Side-chain changes in a nanobody directed at SdhE

The target is the FAD assembly factor SdhE: MVDTAETRRKRVVFRSHHTGMKENDILFGAFVDRHLPSLSDAEVEWLERLLMDHNDIDLNAWMTGKTPYPPELEHPVMQRLLNFQYIP

The starting nanobody, numbered sequentially along its chain, is: QWQLVESGGGLVQAGGSLRLSCTASGFTVSDAQTGWYRQTAGNEREWVAFIQINGHPGYADSVKGRFTISRDNAKNTVYLQMNSLKPEDTAVYYCAARRARASLLSGGPLYYWGQGTPVTVSS

Computed backbone of the complex, before any changes:
């Protein structure tokens, strides 16, 4: 089955709201809800890989700043996530 | 309270160099992720460089090889050395510091920002 850009975007919406940890759901879900239309297909692919390849404890520790994220995760989308201010 | 004060901006010809400084007060720079953003009129702030608490630097693709971020813990200061400047580097440069938080939903600002220092690169 050929993976399309639309299918990937739908998966990213779902995954960002269903990470397995409430705090992560709220942060990543809000980021995706607000910014997904401004992300290129390559940026969406990178974001999907971030969410799928890493566990919730690591993601939470990186987003909170409790631990440094690995150098290979340095990316413009990572910086946008880190700079994203959730406002309820 | 956390404060950041930038300096070193100005007017420079293309191909030239500038070094921006960001002096922190109210916290120790090695305890925060710190870095630089820049902004042109009508656009969102763009990430330029970041240095993590363990000292690892990261750069936007547009500045790799030309800009170097560094930290002097004794002076509580972060630097951005900007070489081979281009007119497209013209912007207001902001120092930013990111605090560690107990949770993603805690109150208070995640980022602290300086007032900005303008950089103009003329051709």
């Amino acid at each position: 089955m050929v993976d399309t850009a639309e299918t990937r975007r739908k998966r990213v919406v779902f995954r960002s709201h269903h990470t397995g940890m409430k705090e992560n759901d709220i942060l990543f879900g809000a980021f995706v809800d607000r910014h997904l239309p401004s992300l290129s297909d390559a940026e969406v692919e990178w974001l999907e890989r971030l969410l799928m390849d890493h566990n919730d404890i690591d993601l939470n520790a990186w987003m909170t700043g409790k631990t440094p994220y690995p150098p290979e995760l340095e990316h413009p989308v990572m910086q946008r996530l880190l700079n994203f201010q959730y406002i309820p | 309270q956390w404060q950041l004060v930038e300096s070193g901006g100005g007017l420079v010809q293309a191909g030239g160099s500038l070094r921006l400084s960001c002096t922190a007060s109210g916290f120790t720079v090695s305890d925060a992720q710190t870095g630089w953003y820049r902004q042109t009129a009508g656009n969102e702030r763009e990430w330029v460089a970041f240095i993590q608490i363990n000292g690892h630097p990261g750069y936007a693709d547009s500045v790799k090889g030309r800009f170097t971020i560094s930290r002097d813990n004794a002076k509580n200061t972060v630097y951005l050395q900007m070489n081979s400047l281009k007119p497209e580097d013209t912007a207001v440069y902001y120092c930013a510091a990111r605090r560690a938080r107990a949770s993603l939903l805690s109150g208070g600002p995640l980022y602290y920002w300086g007032q900005g220092t303008p950089v103009t690169v003329s051709s």

Every structure and outcome described here is a model's prediction, not an experimental result.

1. The starting design is the first template. Y111H changes a CDR3 tyrosine that rests against the target's L82 and N83. Our calculations indicate that the change is roughly neutral toward complex formation. H111 gives up L82 but hydrogen-bonds to N83, as does the binder's Y37. The polar gain may simply offset the lost packing, and the template keeps its tyrosine.

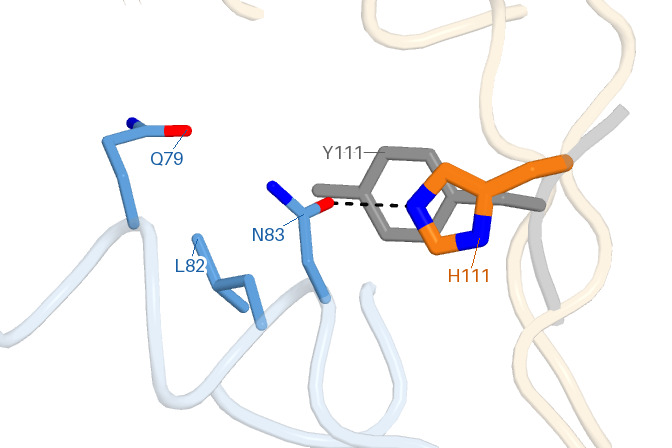
Y111H, with the old side chain in gray, the new one in orange and target residues Q79, L82 and N83 in blue. In every panel, a dashed line is a polar contact in that particular model; the text goes by what most predictions agree on, which may be fewer bonds.

2. F50L replaces a CDR2 phenylalanine that lies against the target's Q79. The predicted outcome is a complex of about the same stability. Leucine still reaches Q79, which suggests that this contact does not require an aromatic ring. The change is not carried forward.

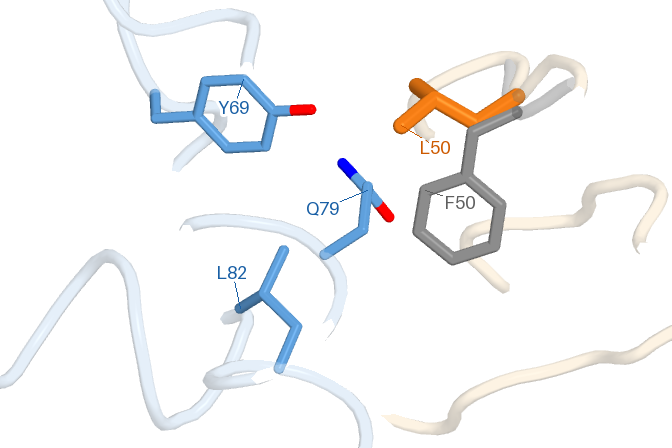
F50L beside target residues Y69, Q79 and L82.

3. R98I replaces a CDR3 arginine that hydrogen-bonds to the target backbone at M63 and L82 and also leans on L82. The change merits attention because it is predicted to impair binding severely. The mutant cannot be placed reliably on the target and is set aside. A likely reason is that the short, nonpolar isoleucine side chain has no hydrogen bonds to offer backbone carbonyls.

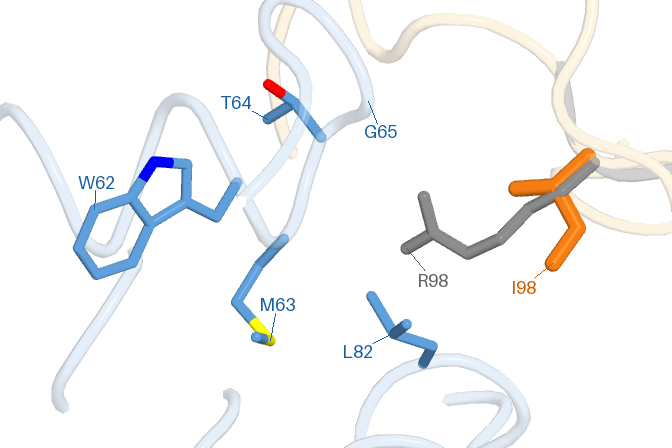
R98I laid onto the template's pose, with target residues W62, M63, T64, G65 and L82.

4. I53V, N54Y and S103R are made together. In CDR2, I53 and N54 both touch the target's P68, while S103 in CDR3 hydrogen-bonds to the target's E23. In the model, this mutant looks like a large step backward. It yields no dependable bound structure, and the template stands. Tyrosine or arginine may be too bulky for its site, but the loss cannot be assigned to any one change.

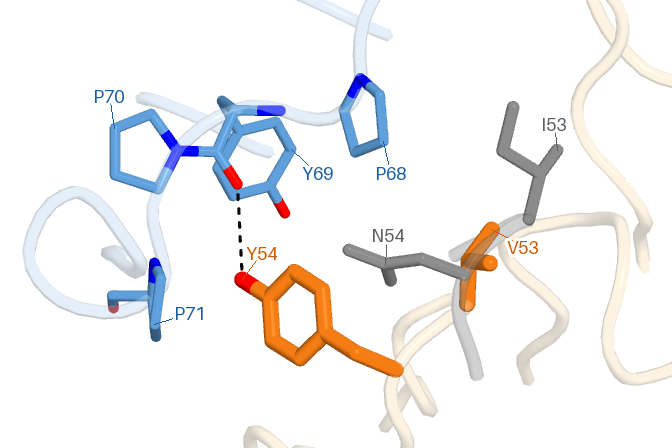
N54Y and I53V beside target residues P68, Y69, P70 and P71.

5. G58N adds a side chain to a CDR2 glycine that only grazes the target's E74. Our calculations indicate that the change disfavors complex formation. The mutant's contacts are uncertain, so any explanation is tentative: there may be little room here, or the backbone may need a conformation that glycine adopts more easily. G58 is retained.

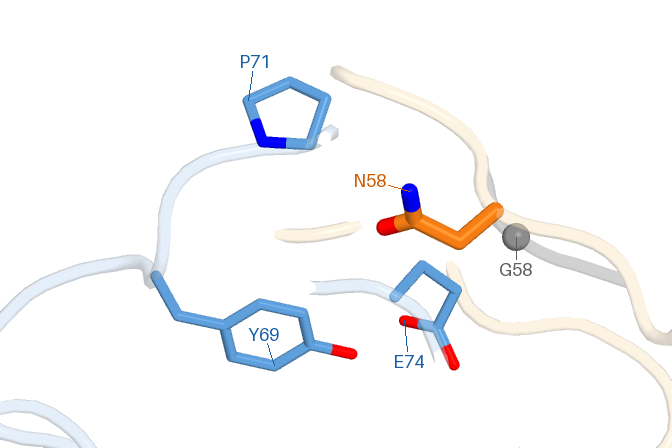
G58N near target residues Y69, P71 and E74.

6. R101H changes a CDR3 arginine whose backbone hydrogen-bonds to the backbone of the target's T64. The computed outcome is a strongly destabilized complex. No trustworthy binding geometry emerges, and the change is dropped. Histidine could in principle make the same backbone bond, so that contact does not explain the loss. Perhaps a rigid ring near the main chain fits less easily than a flexible arginine.

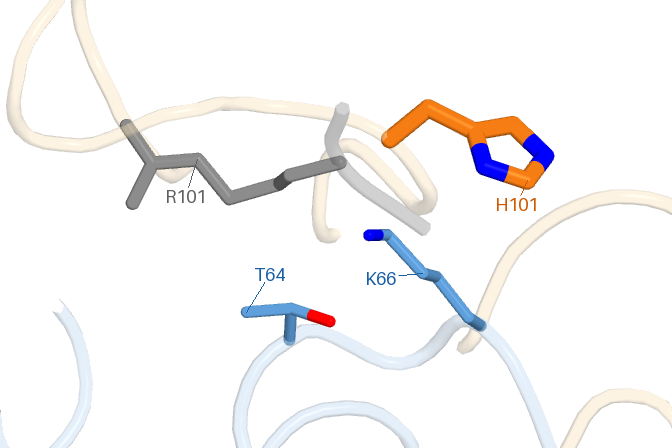
R101H beside target residues T64 and K66.

7. R99K exchanges one positive side chain for another at a CDR3 position in marginal contact with the target's T64. The change is of interest because it hardly moves predicted binding. Lysine remains just as peripheral, which probably explains why it is tolerated. The binder's L110 gains contact with the target's F84 and Q85 to no evident benefit, and the template is unchanged.

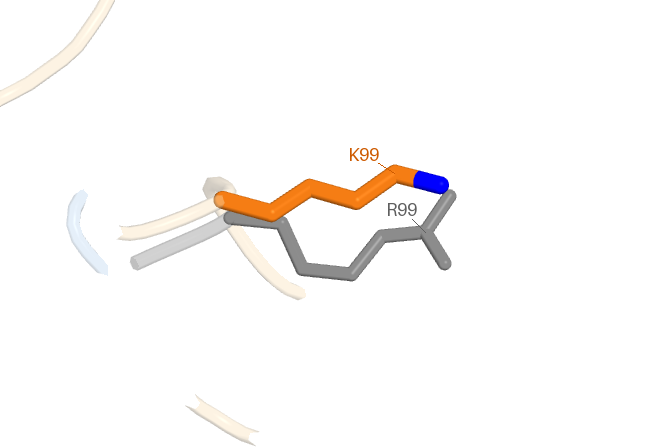
R99K, with no target residue close enough to be drawn.

8. F50L, A102W and L104R are combined. F50 touches the target's Q79, and the backbone of A102 in CDR3 hydrogen-bonds to the target's K66. L104 bonds through its backbone to the target's E23 and nestles among E23, L27, M63 and T64. As modelled, the mutant looks like a major setback. It has no well-defined position on the target and is discarded. Because F50L alone is neutral, suspicion falls on the bulky tryptophan, the charge introduced into a partly hydrophobic site, or both.

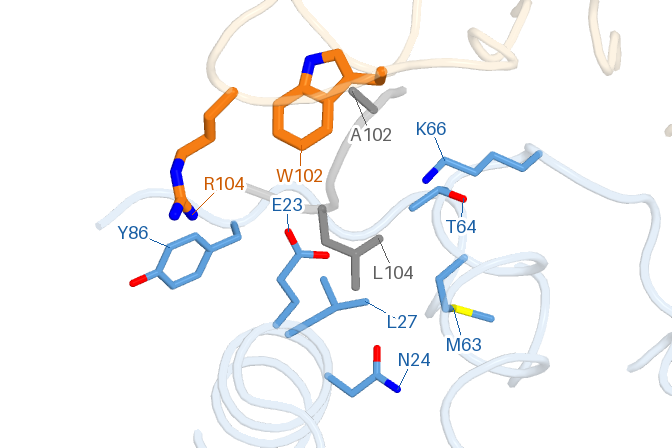
L104R and A102W laid onto the template's pose, with target residues including E23, L27, M63, T64 and K66.

9. R101G removes the side chain from the CDR3 residue that pairs, backbone to backbone, with the target's T64. Our calculations indicate that the change favors complex formation. The bond to T64 survives while the nanobody shifts. In its framework, Y37 now meets the target's Q85, and W47 leaves the target's E74 to touch and hydrogen-bond with N83. The binder's R98 trades its backbone partners M63 and L82 for T64. Shedding the arginine at 101 plausibly lets the loop settle more comfortably, and this mutant becomes the template.

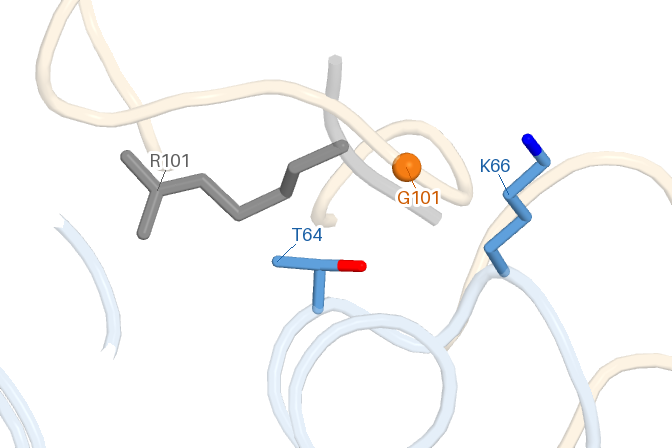
R101G beside target residues T64 and K66.

10. S103Y replaces the CDR3 serine that hydrogen-bonds to the target's E23. The predicted outcome is a far less stable complex. The model finds no convincing way to seat the mutant, and serine stays. Tyrosine also carries a hydroxyl, but at the far end of a large ring, where it probably cannot meet E23 without displacing the loop.

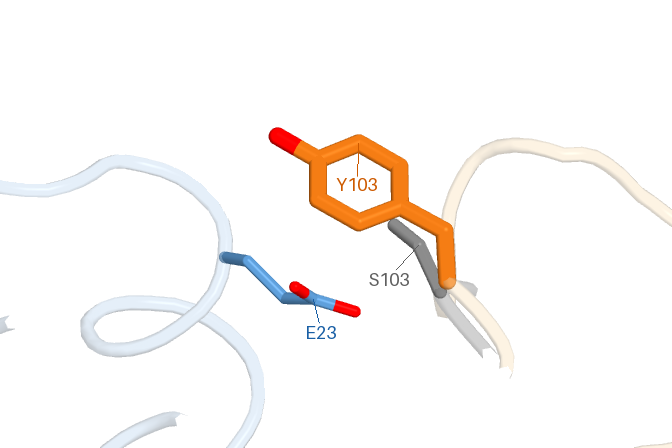
S103Y beside target residue E23.

11. Q52Y, R98L and S103T are introduced together. Q52 in CDR2 lies along the target's P68 and Y69 and hydrogen-bonds to the Y69 backbone. In this template R98 touches the target's T64 and bonds to its backbone, and S103 bonds to the target's E23. The combination is notable because it is expected to weaken binding greatly. Its contacts cannot be established, and it is not kept. The loss of arginine echoes R98I, but each change alters a hydrogen-bonding side chain and any could contribute.

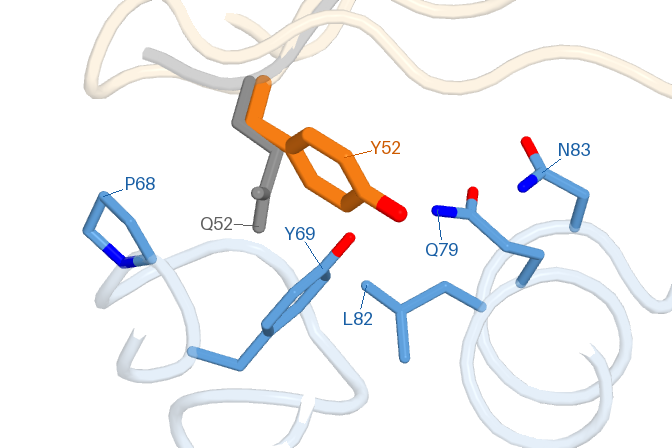
Q52Y laid onto the template's pose, with target residues P68, Y69, Q79, L82 and N83.

12. A102H enlarges a CDR3 alanine that, in this template, only brushes the target's E23 and T64. On the prediction, the mutant looks like neither a gain nor a loss. Histidine makes equally slight contact, suggesting that the side chain has room but little to grip. Elsewhere, the binder's Y111 reaches the target's Q85, while its Q52 loses the bond to the Y69 backbone. The template keeps alanine.

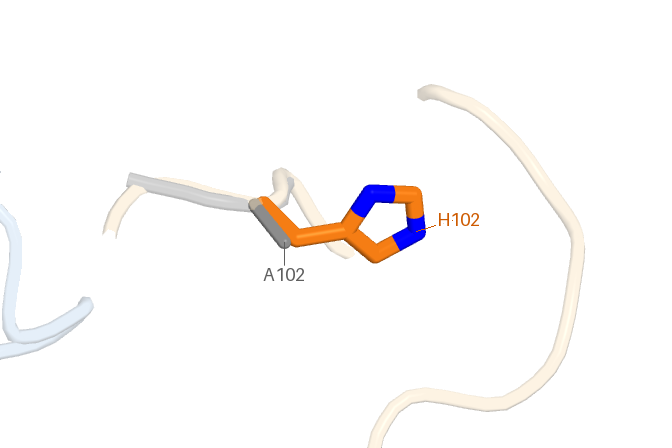
A102H, with no target residue near enough to appear.

13. F50W enlarges the CDR2 phenylalanine, which now sits against the target's Q79, L82 and N83. Our calculations indicate that the change disfavors complex formation. Tryptophan retains only N83, and the binder's R98 loses both its packing and its hydrogen bond at the target's T64. Given that leucine is tolerated in the starting design, the larger indole seems to exceed the space beside this helix. F50 remains.

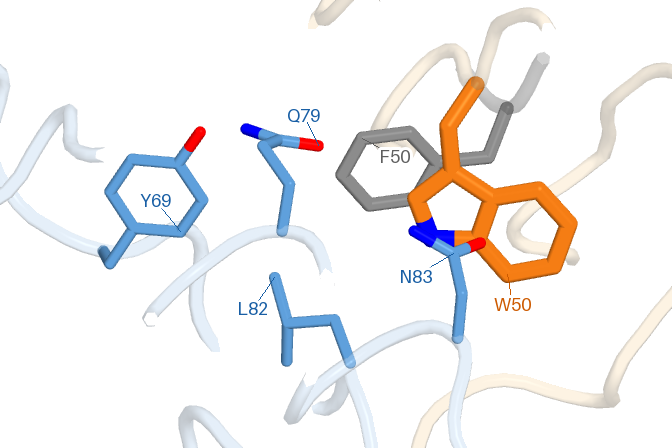
F50W beside target residues Y69, Q79, L82 and N83.

14. L104R is now made alone. The CDR3 leucine lies among the target's E23, I26, L27 and Y86, with its backbone bonded to E23. The modelled outcome is a severe destabilization of the complex. No reliable bound arrangement is found, and leucine is retained. A charged group is probably costly among these largely hydrophobic neighbors. This change could be enough to explain mutant 8, although the templates differ.

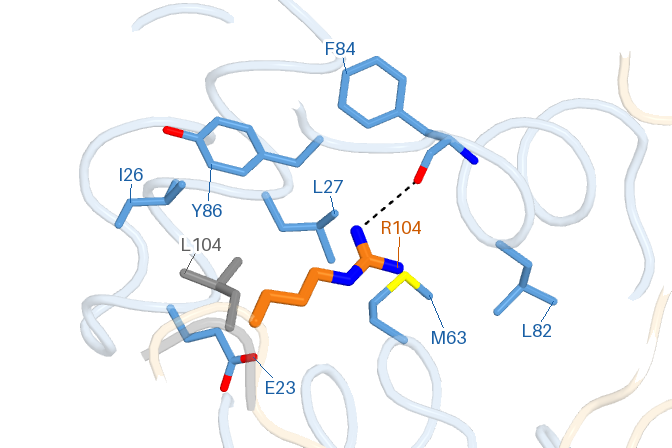
L104R among target residues including E23, I26, L27, M63 and Y86.

15. G101A adds a methyl group to the CDR3 glycine, whose backbone bonds to that of the target's T64. The change merits attention because it improves predicted binding. That bond persists and the nanobody shifts again: its W47 returns from the target's N83 to E74, its H56 meets P71, and its R98 regains the M63 backbone, while its Y37 leaves Q85. Alanine may restrain the loop more than glycine does while avoiding the bulk of arginine or histidine. This mutant becomes the template.

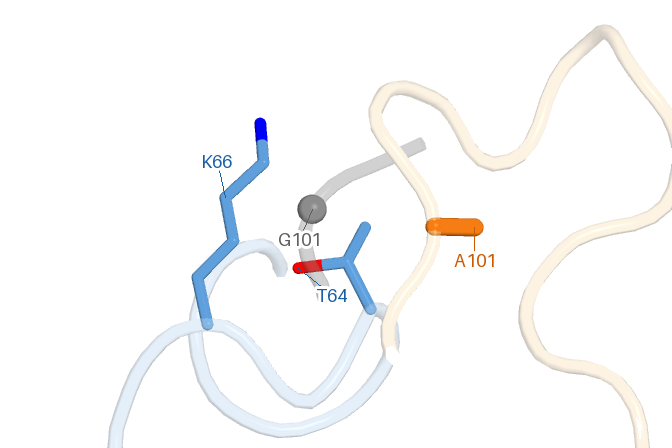
G101A beside target residues T64 and K66.

16. I53F, H56Y and Y111H are made together. In CDR2, I53 now has no consistent target contact and H56 rests on the target's P71, while Y111 in CDR3 touches the target's L82 and N83. In the model, the mutant looks like an improvement. F53 lies against the target's T67 and P68, and Y56 stays on P71. H111 hydrogen-bonds to the L82 backbone, and both it and the binder's Y37 touch and bond to N83. Aromatic rings generally pack well against proline, so the CDR2 changes may contribute, especially as Y111H alone is neutral in the starting design. No single change can be credited, however, and all three are carried forward.

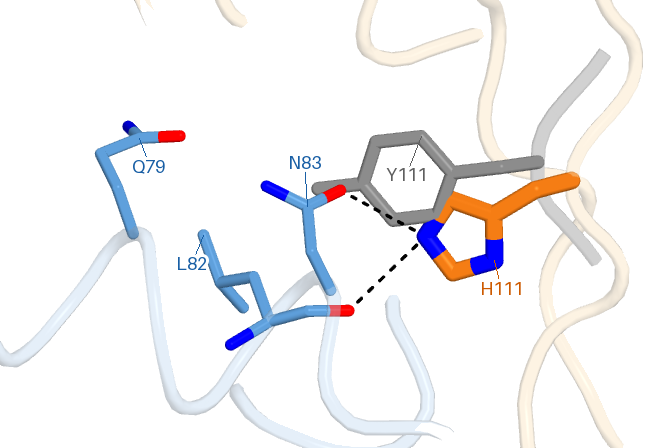
Y111H beside target residues Q79, L82 and N83.

Mutant 16 is the best design overall, differing from the start by I53F, H56Y, R101A and Y111H. It is predicted to bind far better than the starting nanobody, although confidence in its modelled interface is only moderate.

Its sequence is: QWQLVESGGGLVQAGGSLRLSCTASGFTVSDAQTGWYRQTAGNEREWVAFIQFNGYPGYADSVKGRFTISRDNAKNTVYLQMNSLKPEDTAVYYCAARRAAASLLSGGPLHYWGQGTPVTVSS

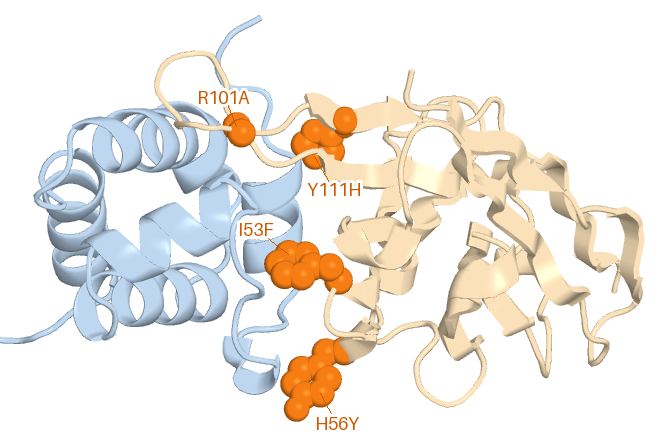
The whole final complex, with the target in pale blue, the binder in pale orange and the side chains that differ from the start as orange spheres.

Against SdhE, the predictions favor a binder whose CDR3 engages the target's backbone. They prefer arginine at 98, which bonds to the main chain of the target's M63 and L82, and a small residue at 101, opposite the target's T64, with alanine the best of those tried. Leucine is favored at 104, against the target's L27 and M63. Serine remains the safest choice at 103, although its bond to the target's E23 is not seen in the final model.

Around this core, the predictions favor a medium-sized hydrophobic residue at binder position 50, phenylalanine or leucine, beside the target's Q79. As a set, they also favor aromatic residues at 53 and 56, along the target's proline-rich stretch from T67 to P71, and histidine at 111, facing the target's N83. The binder's Y37, W47, Q52 and N54 add contacts, though none is tested alone, and its positions 99 and 102 accept lysine and histidine respectively without gain. The changes to avoid, on these predictions, are an aliphatic residue at 98, histidine at 101, tyrosine at 103, arginine at 104, tryptophan at 50 and asparagine in place of G58.